Designing a small helical binder for a kinesin light chain

The chemical problem at this site is to cover exposed nonpolar side chains on a helical surface while accommodating the charged and polar groups around them. The target is a kinesin light chain from Rotaria sordida, possibly a single domain of it, and the binder is a 64-residue miniprotein. All structures and effects on binding described here are computed, and none has been measured.

Target sequence: MLLNEASNEDDESYCYHCLGMIKDNLGQYNEAIKFYQKSLDIDEKTLTPNHPDLASSYNNIGAVYDNMGKYSKALSSYERSLEIHKIALPPNHPDLAASYNNIGSVYYNMGEYSKALSSHERSLEIKK

Starting binder: MTFKELLELLIKEAAKLSPGAKELLERFREDPKDTDKFGRELDKEMRKTFGNKHQKRFSGDPNQ

Computed backbone of the complex, before any changes:
Amino acid sequence: MLLNEASNEDDESYCYHCLGMIKDNLGQYNEAIKFYQKSLDIDEKTLTPNHPDLASSYNNIGAVYDNMGKYSKALSSYERSLEIHKIALPPNHPDLAASYNNIGSVYYNMGEYSKALSSHERSLEIKK
Amino acid sequence: MTFKELLELLIKEAAKLSPGAKELLERFREDPKDTDKFGRELDKEMRKTFGNKHQKRFSGDPNQ
Repeated sequence: MLLNEASNEDDESYCYHCLGMIKDNLGQYNEAIKFYQKSLDIDEKTLTPNHPDLASSYNNIGAVYDNMGKYSKALSSYERSLEIHKIALPPNHPDLAASYNNIGSVYYNMGEYSKALSSHERSLEIKK
Repeated sequence: MTFKELLELLIKEAAKLSPGAKELLERFREDPKDTDKFGRELDKEMRKTFGNKHQKRFSGDPNQ
């Protein structure tokens, strides 16, 4: 509580992220993206470049785009999350495996079956 | 949007999916003490509602 201004921005970002998750769960995908983006805009100004919360935001945005069938945008968002996870996490971390699995799922939906297989194999190797 | 307005919107939307999250947010609105504890309790409630969706970590000291 000593830095009220910074705490207030972090609280705002958290609230927007929660709204994004709620809207996604309600199937209101355009609103989910809007709220996730508001959260991300705050975080990119206030957090370090490889902060785990950035990875979480990009992952959730990717999932919404995947649900919308916007696979190119889904892939781009998931890859941003993966790059942060590669830097921030140990090589056997479950979140790293989840990133590869999500990317594989998008490639599968795009008909890119060779790339889907490679991504899913990477995920399984991390989980072992 | 002011933080008060944002919190009211979140309470309204959370009520649709998570009575526990709604109650925690209402309690915070009425008595905003110990935001670290509130953040942890809300994170737990959101995990119960959304399962394995990637949640933000509560804002706090990176050297927890």

The binder's first and third helices lie against target C15, C18, L19, M21 and I22, while a following loop reaches toward target H17, D43 and D53. Each candidate is made from and compared with the template, meaning the best design so far, initially the starting binder. Edit positions always refer to the binder.

The first candidate changes E to D at position 13 and K to Q at position 53, and predicted affinity is lower. The shorter aspartate keeps the first helix's salt bridge to target K23 but no longer lies against target L19. In the loop, glutamine replaces a salt bridge to target D24 with hydrogen bonds to D24 and N25. Either loss could matter.

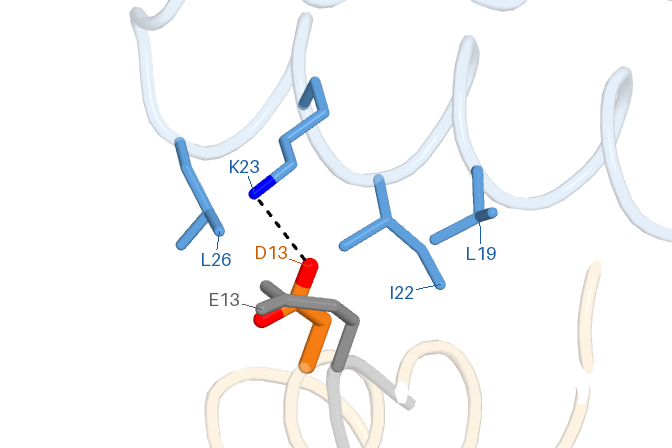
E to D at position 13 near target L19, I22, K23 and L26, with the old side chain gray, the new one orange and target residues blue. Here and below, any dashes link polar atoms that lie close in one sampled model; only those that persist from model to model count as bonds in the text.

With D to M at position 34 and S to H at position 59, predicted affinity is essentially unchanged. Both are loop positions. Neither residue at 34 holds a lasting contact with the target, and both at 59 only graze target D10 and D11. The template stays.

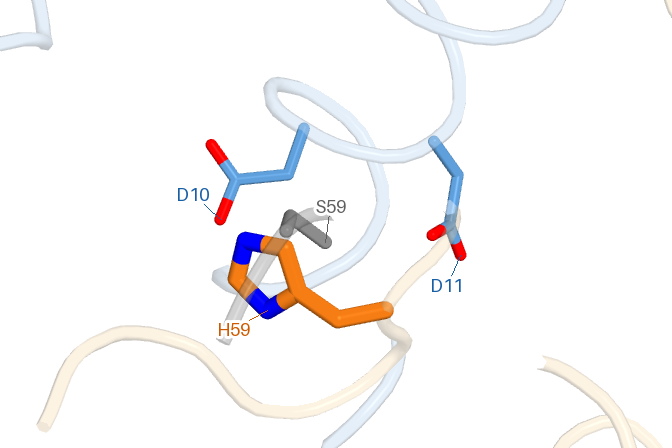
S to H at position 59, with target D10 and D11.

Changing L to F at position 42 and H to L at position 54 is predicted to destabilize the complex greatly. On the third helix, position 42 leaves target Y14 for C18, M21 and I22 as the binder repositions. In the loop, leucine touches target M21 and N60 but lacks the histidine's hydrogen bonds to H17, N59 and N60. Binder M46 and F50 lose contacts too, suggesting that the new ring competes with them for surface.

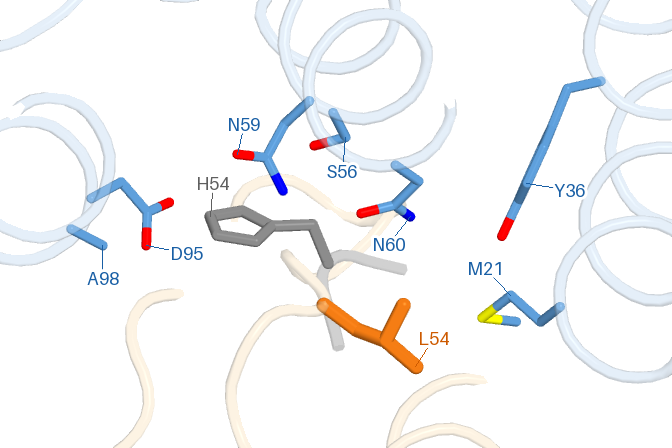
H to L at position 54, with target residues including M21, S56, N59 and N60.

Next come L to Y at position 6 and R to E at position 57, for which predicted affinity is far lower. The binder cannot be placed reliably, so its new contacts are unknown. In the template, L6 on the first helix nestles against target E12, C15 and Y16, where a ring may not fit. The loop edit could also put a negative charge near target D53.

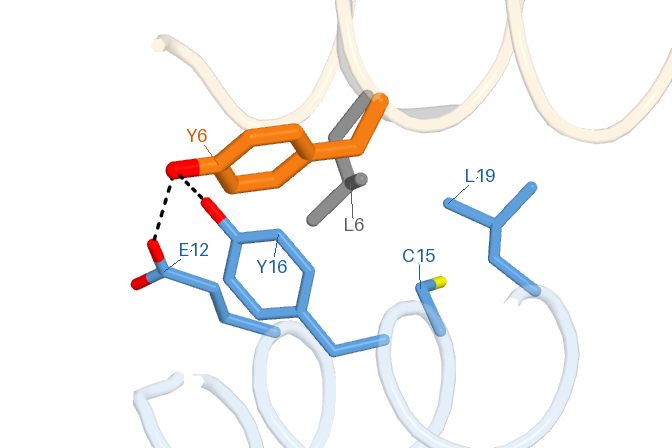
L to Y at position 6, with target E12, C15, Y16 and L19.

The pairing of F to M at position 50 and K to E at position 56 is predicted to destabilize the complex. The binder moves, and methionine on the third helix keeps target M21 and N25 but loses I22. The loop lysine forms salt bridges with target D43 and D53, whereas glutamate finds no stable partner. Charge repulsion is a plausible cause, though the edits are not separated.

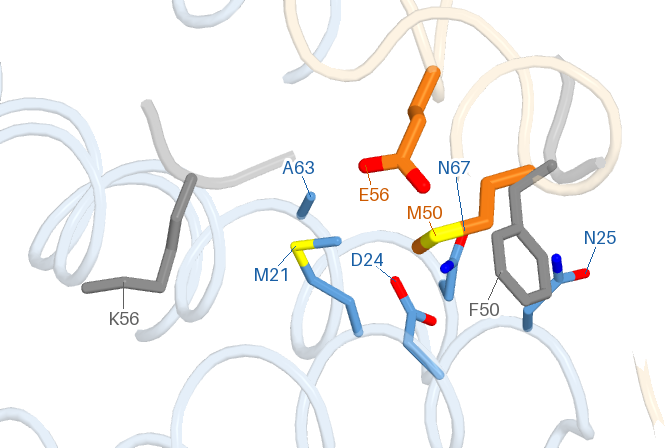
K to E at position 56 and F to M at position 50, with the old binder laid onto the new pose near target M21, D24 and N25.

For L to F at position 6 with R to F at position 57, predicted affinity is much lower. Again no dependable arrangement emerges. The original arginine only brushes target Y14 and D53, so suspicion falls more on the ring replacing the well-seated leucine.

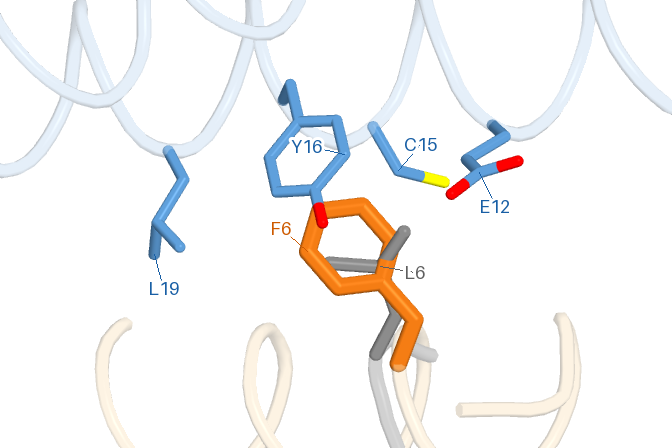
L to F at position 6, with target E12, C15, Y16 and L19.

Editing L to M at position 10 and E to P at position 13 is predicted to destabilize the complex severely. Methionine retains target C15 and L19 but loses C18. Proline gives up the salt bridge to target K23 and hardly reaches the surface. Lacking a backbone amide hydrogen, it probably also distorts the first helix.

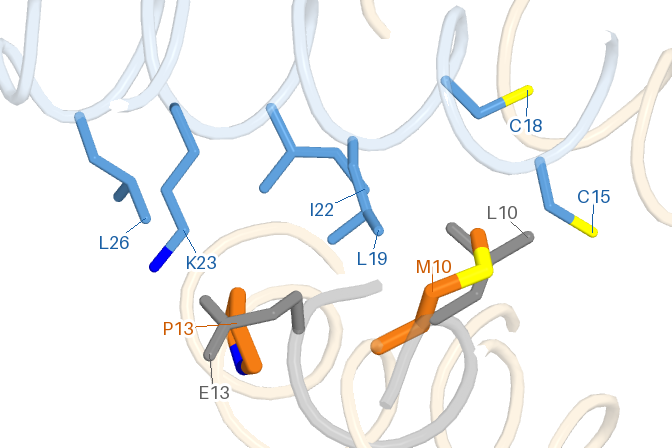
L to M at position 10 and E to P at position 13, with target C15, C18, L19, I22, K23 and L26.

The same sites then take L to F at position 10 and E to Y at position 13, giving far lower predicted affinity. Phenylalanine trades target L19 for I22. Tyrosine covers the same residues as glutamate, but offers target K23 a neutral hydrogen bond in place of a salt bridge. Lost charge pairing and crowding by the rings are both possible explanations.

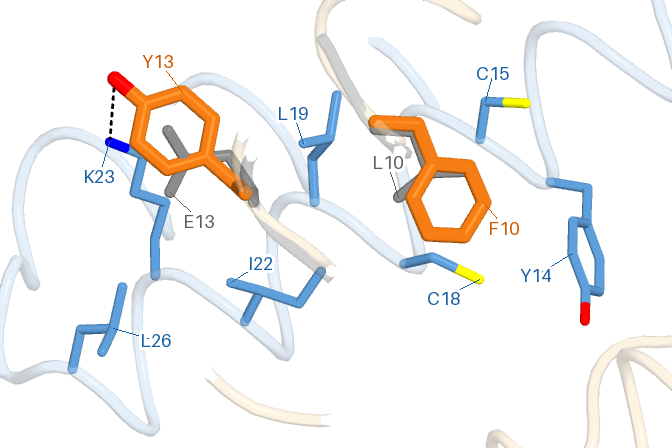
L to F at position 10 and E to Y at position 13, with target residues including C15, C18, L19, I22 and K23.

With F to R at position 3 and L to F at position 17, predicted affinity stays about level. At the start of the first helix, arginine gives up target E12 and C15 but forms a salt bridge with D11. Farther along, phenylalanine keeps target I22 and loses N25 and L26. Gains and losses may cancel as the binder resettles, and the template is retained.

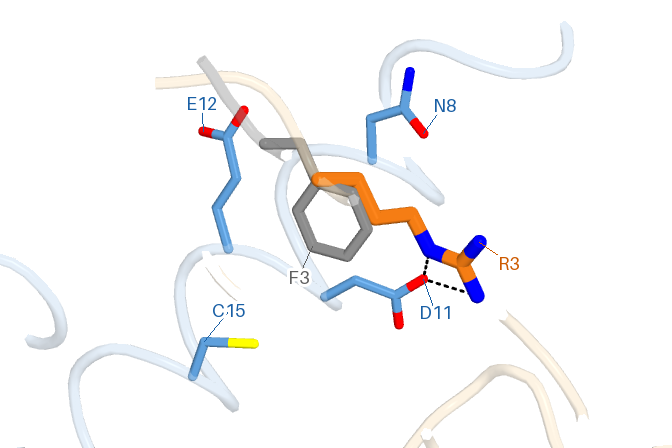
F to R at position 3, with target N8, D11, E12 and C15.

Combining F to Y at position 3 with H to F at position 54 is predicted to stabilize the complex. Tyrosine keeps target D11 and C15 while losing E12. The binder adjusts its position, and residue 54 exchanges the histidine's hydrogen bonds for nonpolar contact with target Y14, C18 and M21. Burying that patch is a likely benefit, although neither edit is tested alone. This candidate becomes the template.

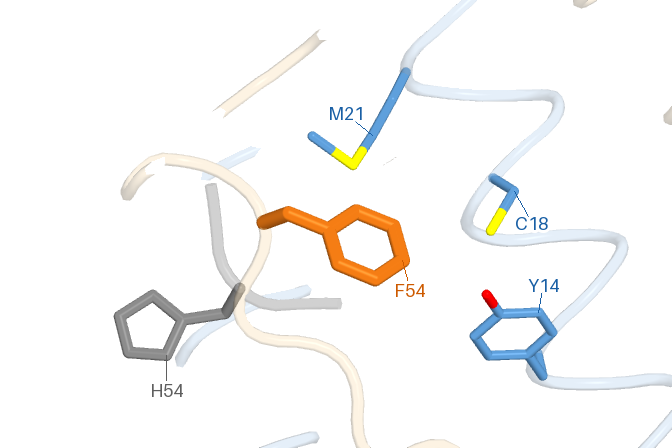
H to F at position 54, with the old binder laid onto the new pose beside target Y14, C18 and M21.

On this template, K to R at position 56 and R to S at position 57 lower the predicted affinity. Arginine preserves the salt bridges to target D43 and D53 and adds a hydrogen bond to target S57, so its contacts do not explain the decline. Serine removes a positive charge near target D53, and binder Y3 and M46 lose target C15 and I22, respectively, any of which might contribute.

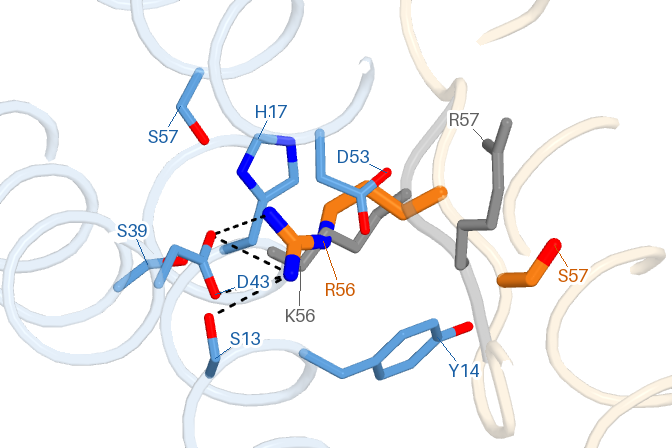
K to R at position 56 and R to S at position 57, with target residues including S13, Y14, H17, D43 and D53.

Bringing together L to F at position 6 and K to E at position 56 is predicted to destabilize the complex heavily. The binder's location is too uncertain to assign contacts. As before, a ring may crowd target C15 and Y16, and glutamate cannot replace lysine's pairing with target D43 and D53.

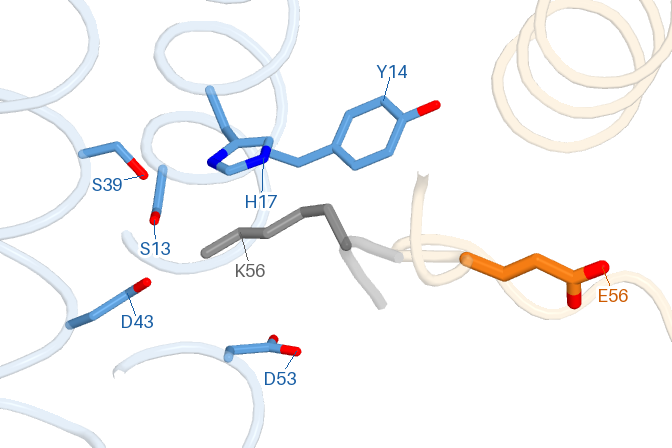
K to E at position 56, with the variant laid onto the earlier design's pose near target S13, Y14, H17, S39, D43 and D53.

After E to R at position 13 and F to Y at position 50, predicted affinity falls sharply. This complex also lacks a trustworthy structure. Judging from the template, arginine would face the like charge of target K23, and tyrosine would add a hydroxyl where phenylalanine rests against target M21, I22 and N25.

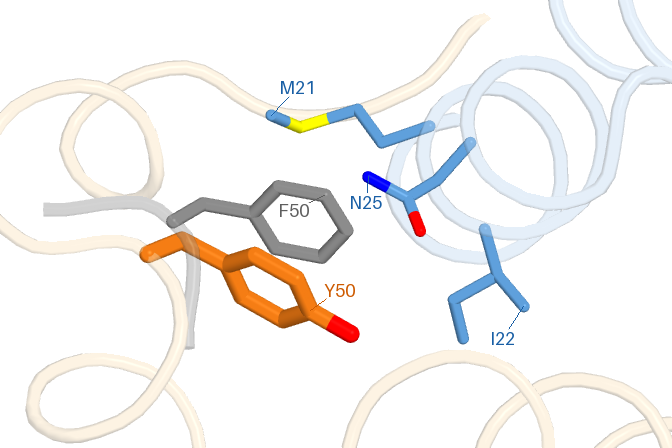
F to Y at position 50, with the variant laid onto the earlier design's pose near target M21, I22 and N25.

Another candidate has L to H at position 17 and K to M at position 53, and its predicted affinity is much lower. Histidine keeps target L26 but loses I22 and N25, perhaps because a polar ring suits this largely nonpolar spot poorly. Methionine settles against target M21, which lysine only skims in this template, while binder F50 loses M21 as the complex rearranges.

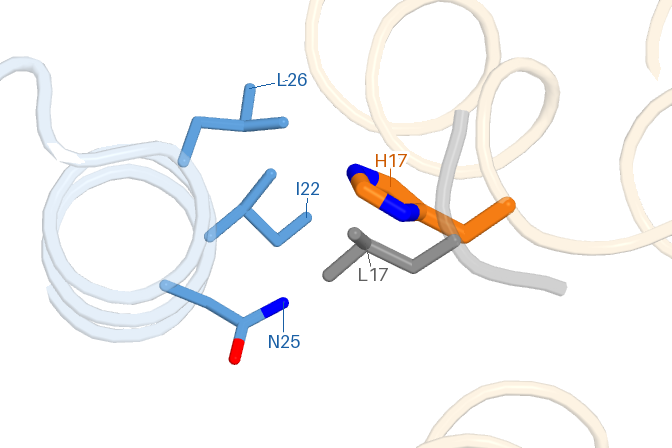
L to H at position 17, with target I22, N25 and L26.

The edits L to A at position 10 and L to I at position 17 raise the predicted affinity. Alanine retains only target L19, giving up C15 and C18, while binder L7 now reaches C15. Isoleucine preserves the contacts with target I22, N25 and L26. A smaller residue at 10 may let the helix seat more comfortably, but the credit belongs to the pair. Both edits enter the template.

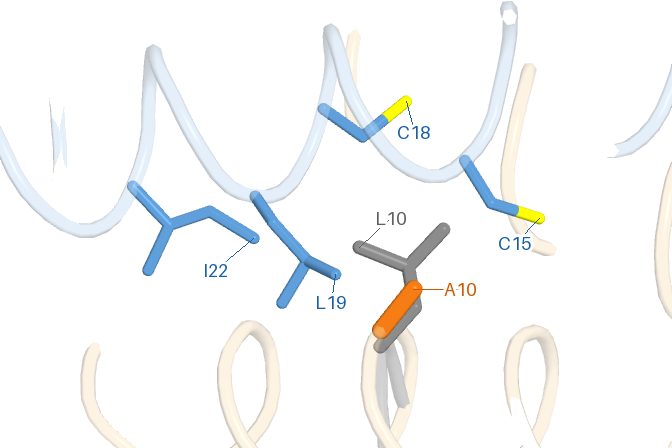
L to A at position 10, with target C15, C18, L19 and I22.

Changing L to A at position 6 and K to L at position 53 is predicted to destabilize the complex strongly. Alanine scarcely reaches target C15, Y16 and L19, leucine at 53 makes no persistent contact, and the binder is displaced. Since the lysine was already marginal, the lost packing at 6 is the likelier cause.

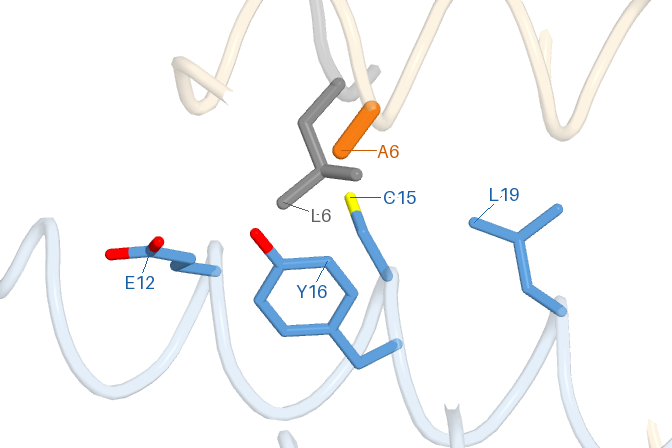
L to A at position 6, with target E12, C15, Y16 and L19.

The best design overall carries F to Y at position 3, L to A at position 10, L to I at position 17 and H to F at position 54. Its predicted affinity is far higher than the starting binder's, and its interface is modelled with confidence.

Final binder: MTYKELLELAIKEAAKISPGAKELLERFREDPKDTDKFGRELDKEMRKTFGNKFQKRFSGDPNQ

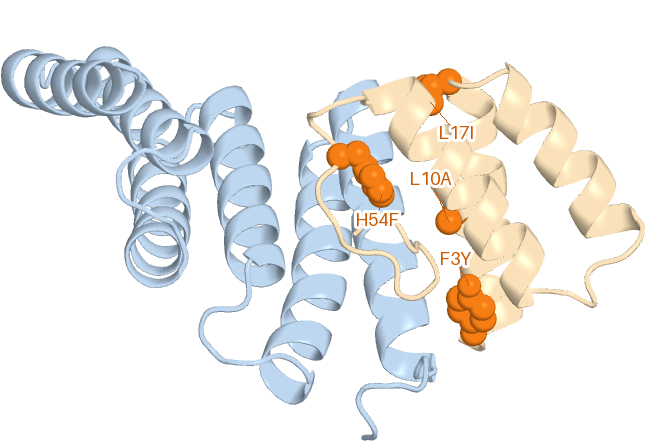
The whole final complex, with the target pale blue, the binder pale orange and side chains that differ from the start as orange spheres.

The predictions favor closely fitted nonpolar side chains flanked by complementary charges, although paired edits leave each individual preference an inference. On the first helix, they favor leucine at position 6 against target E12, C15 and Y16, alanine at 10 beside target L19, and isoleucine or leucine at 17 against target I22 and L26. Position 3 appears more permissive. Binder M46, F50 and F54 cover the nonpolar surface of target Y14, C18, M21 and I22. The favored charges are glutamate at 13 for target K23 and lysine at 56 for target D43 and D53, with binder R57 also pairing with D53 in the final model. The changes to avoid are rings or alanine at 6, extra bulk at 10, proline at 13, histidine at 17, and charge reversal at 13 or 56.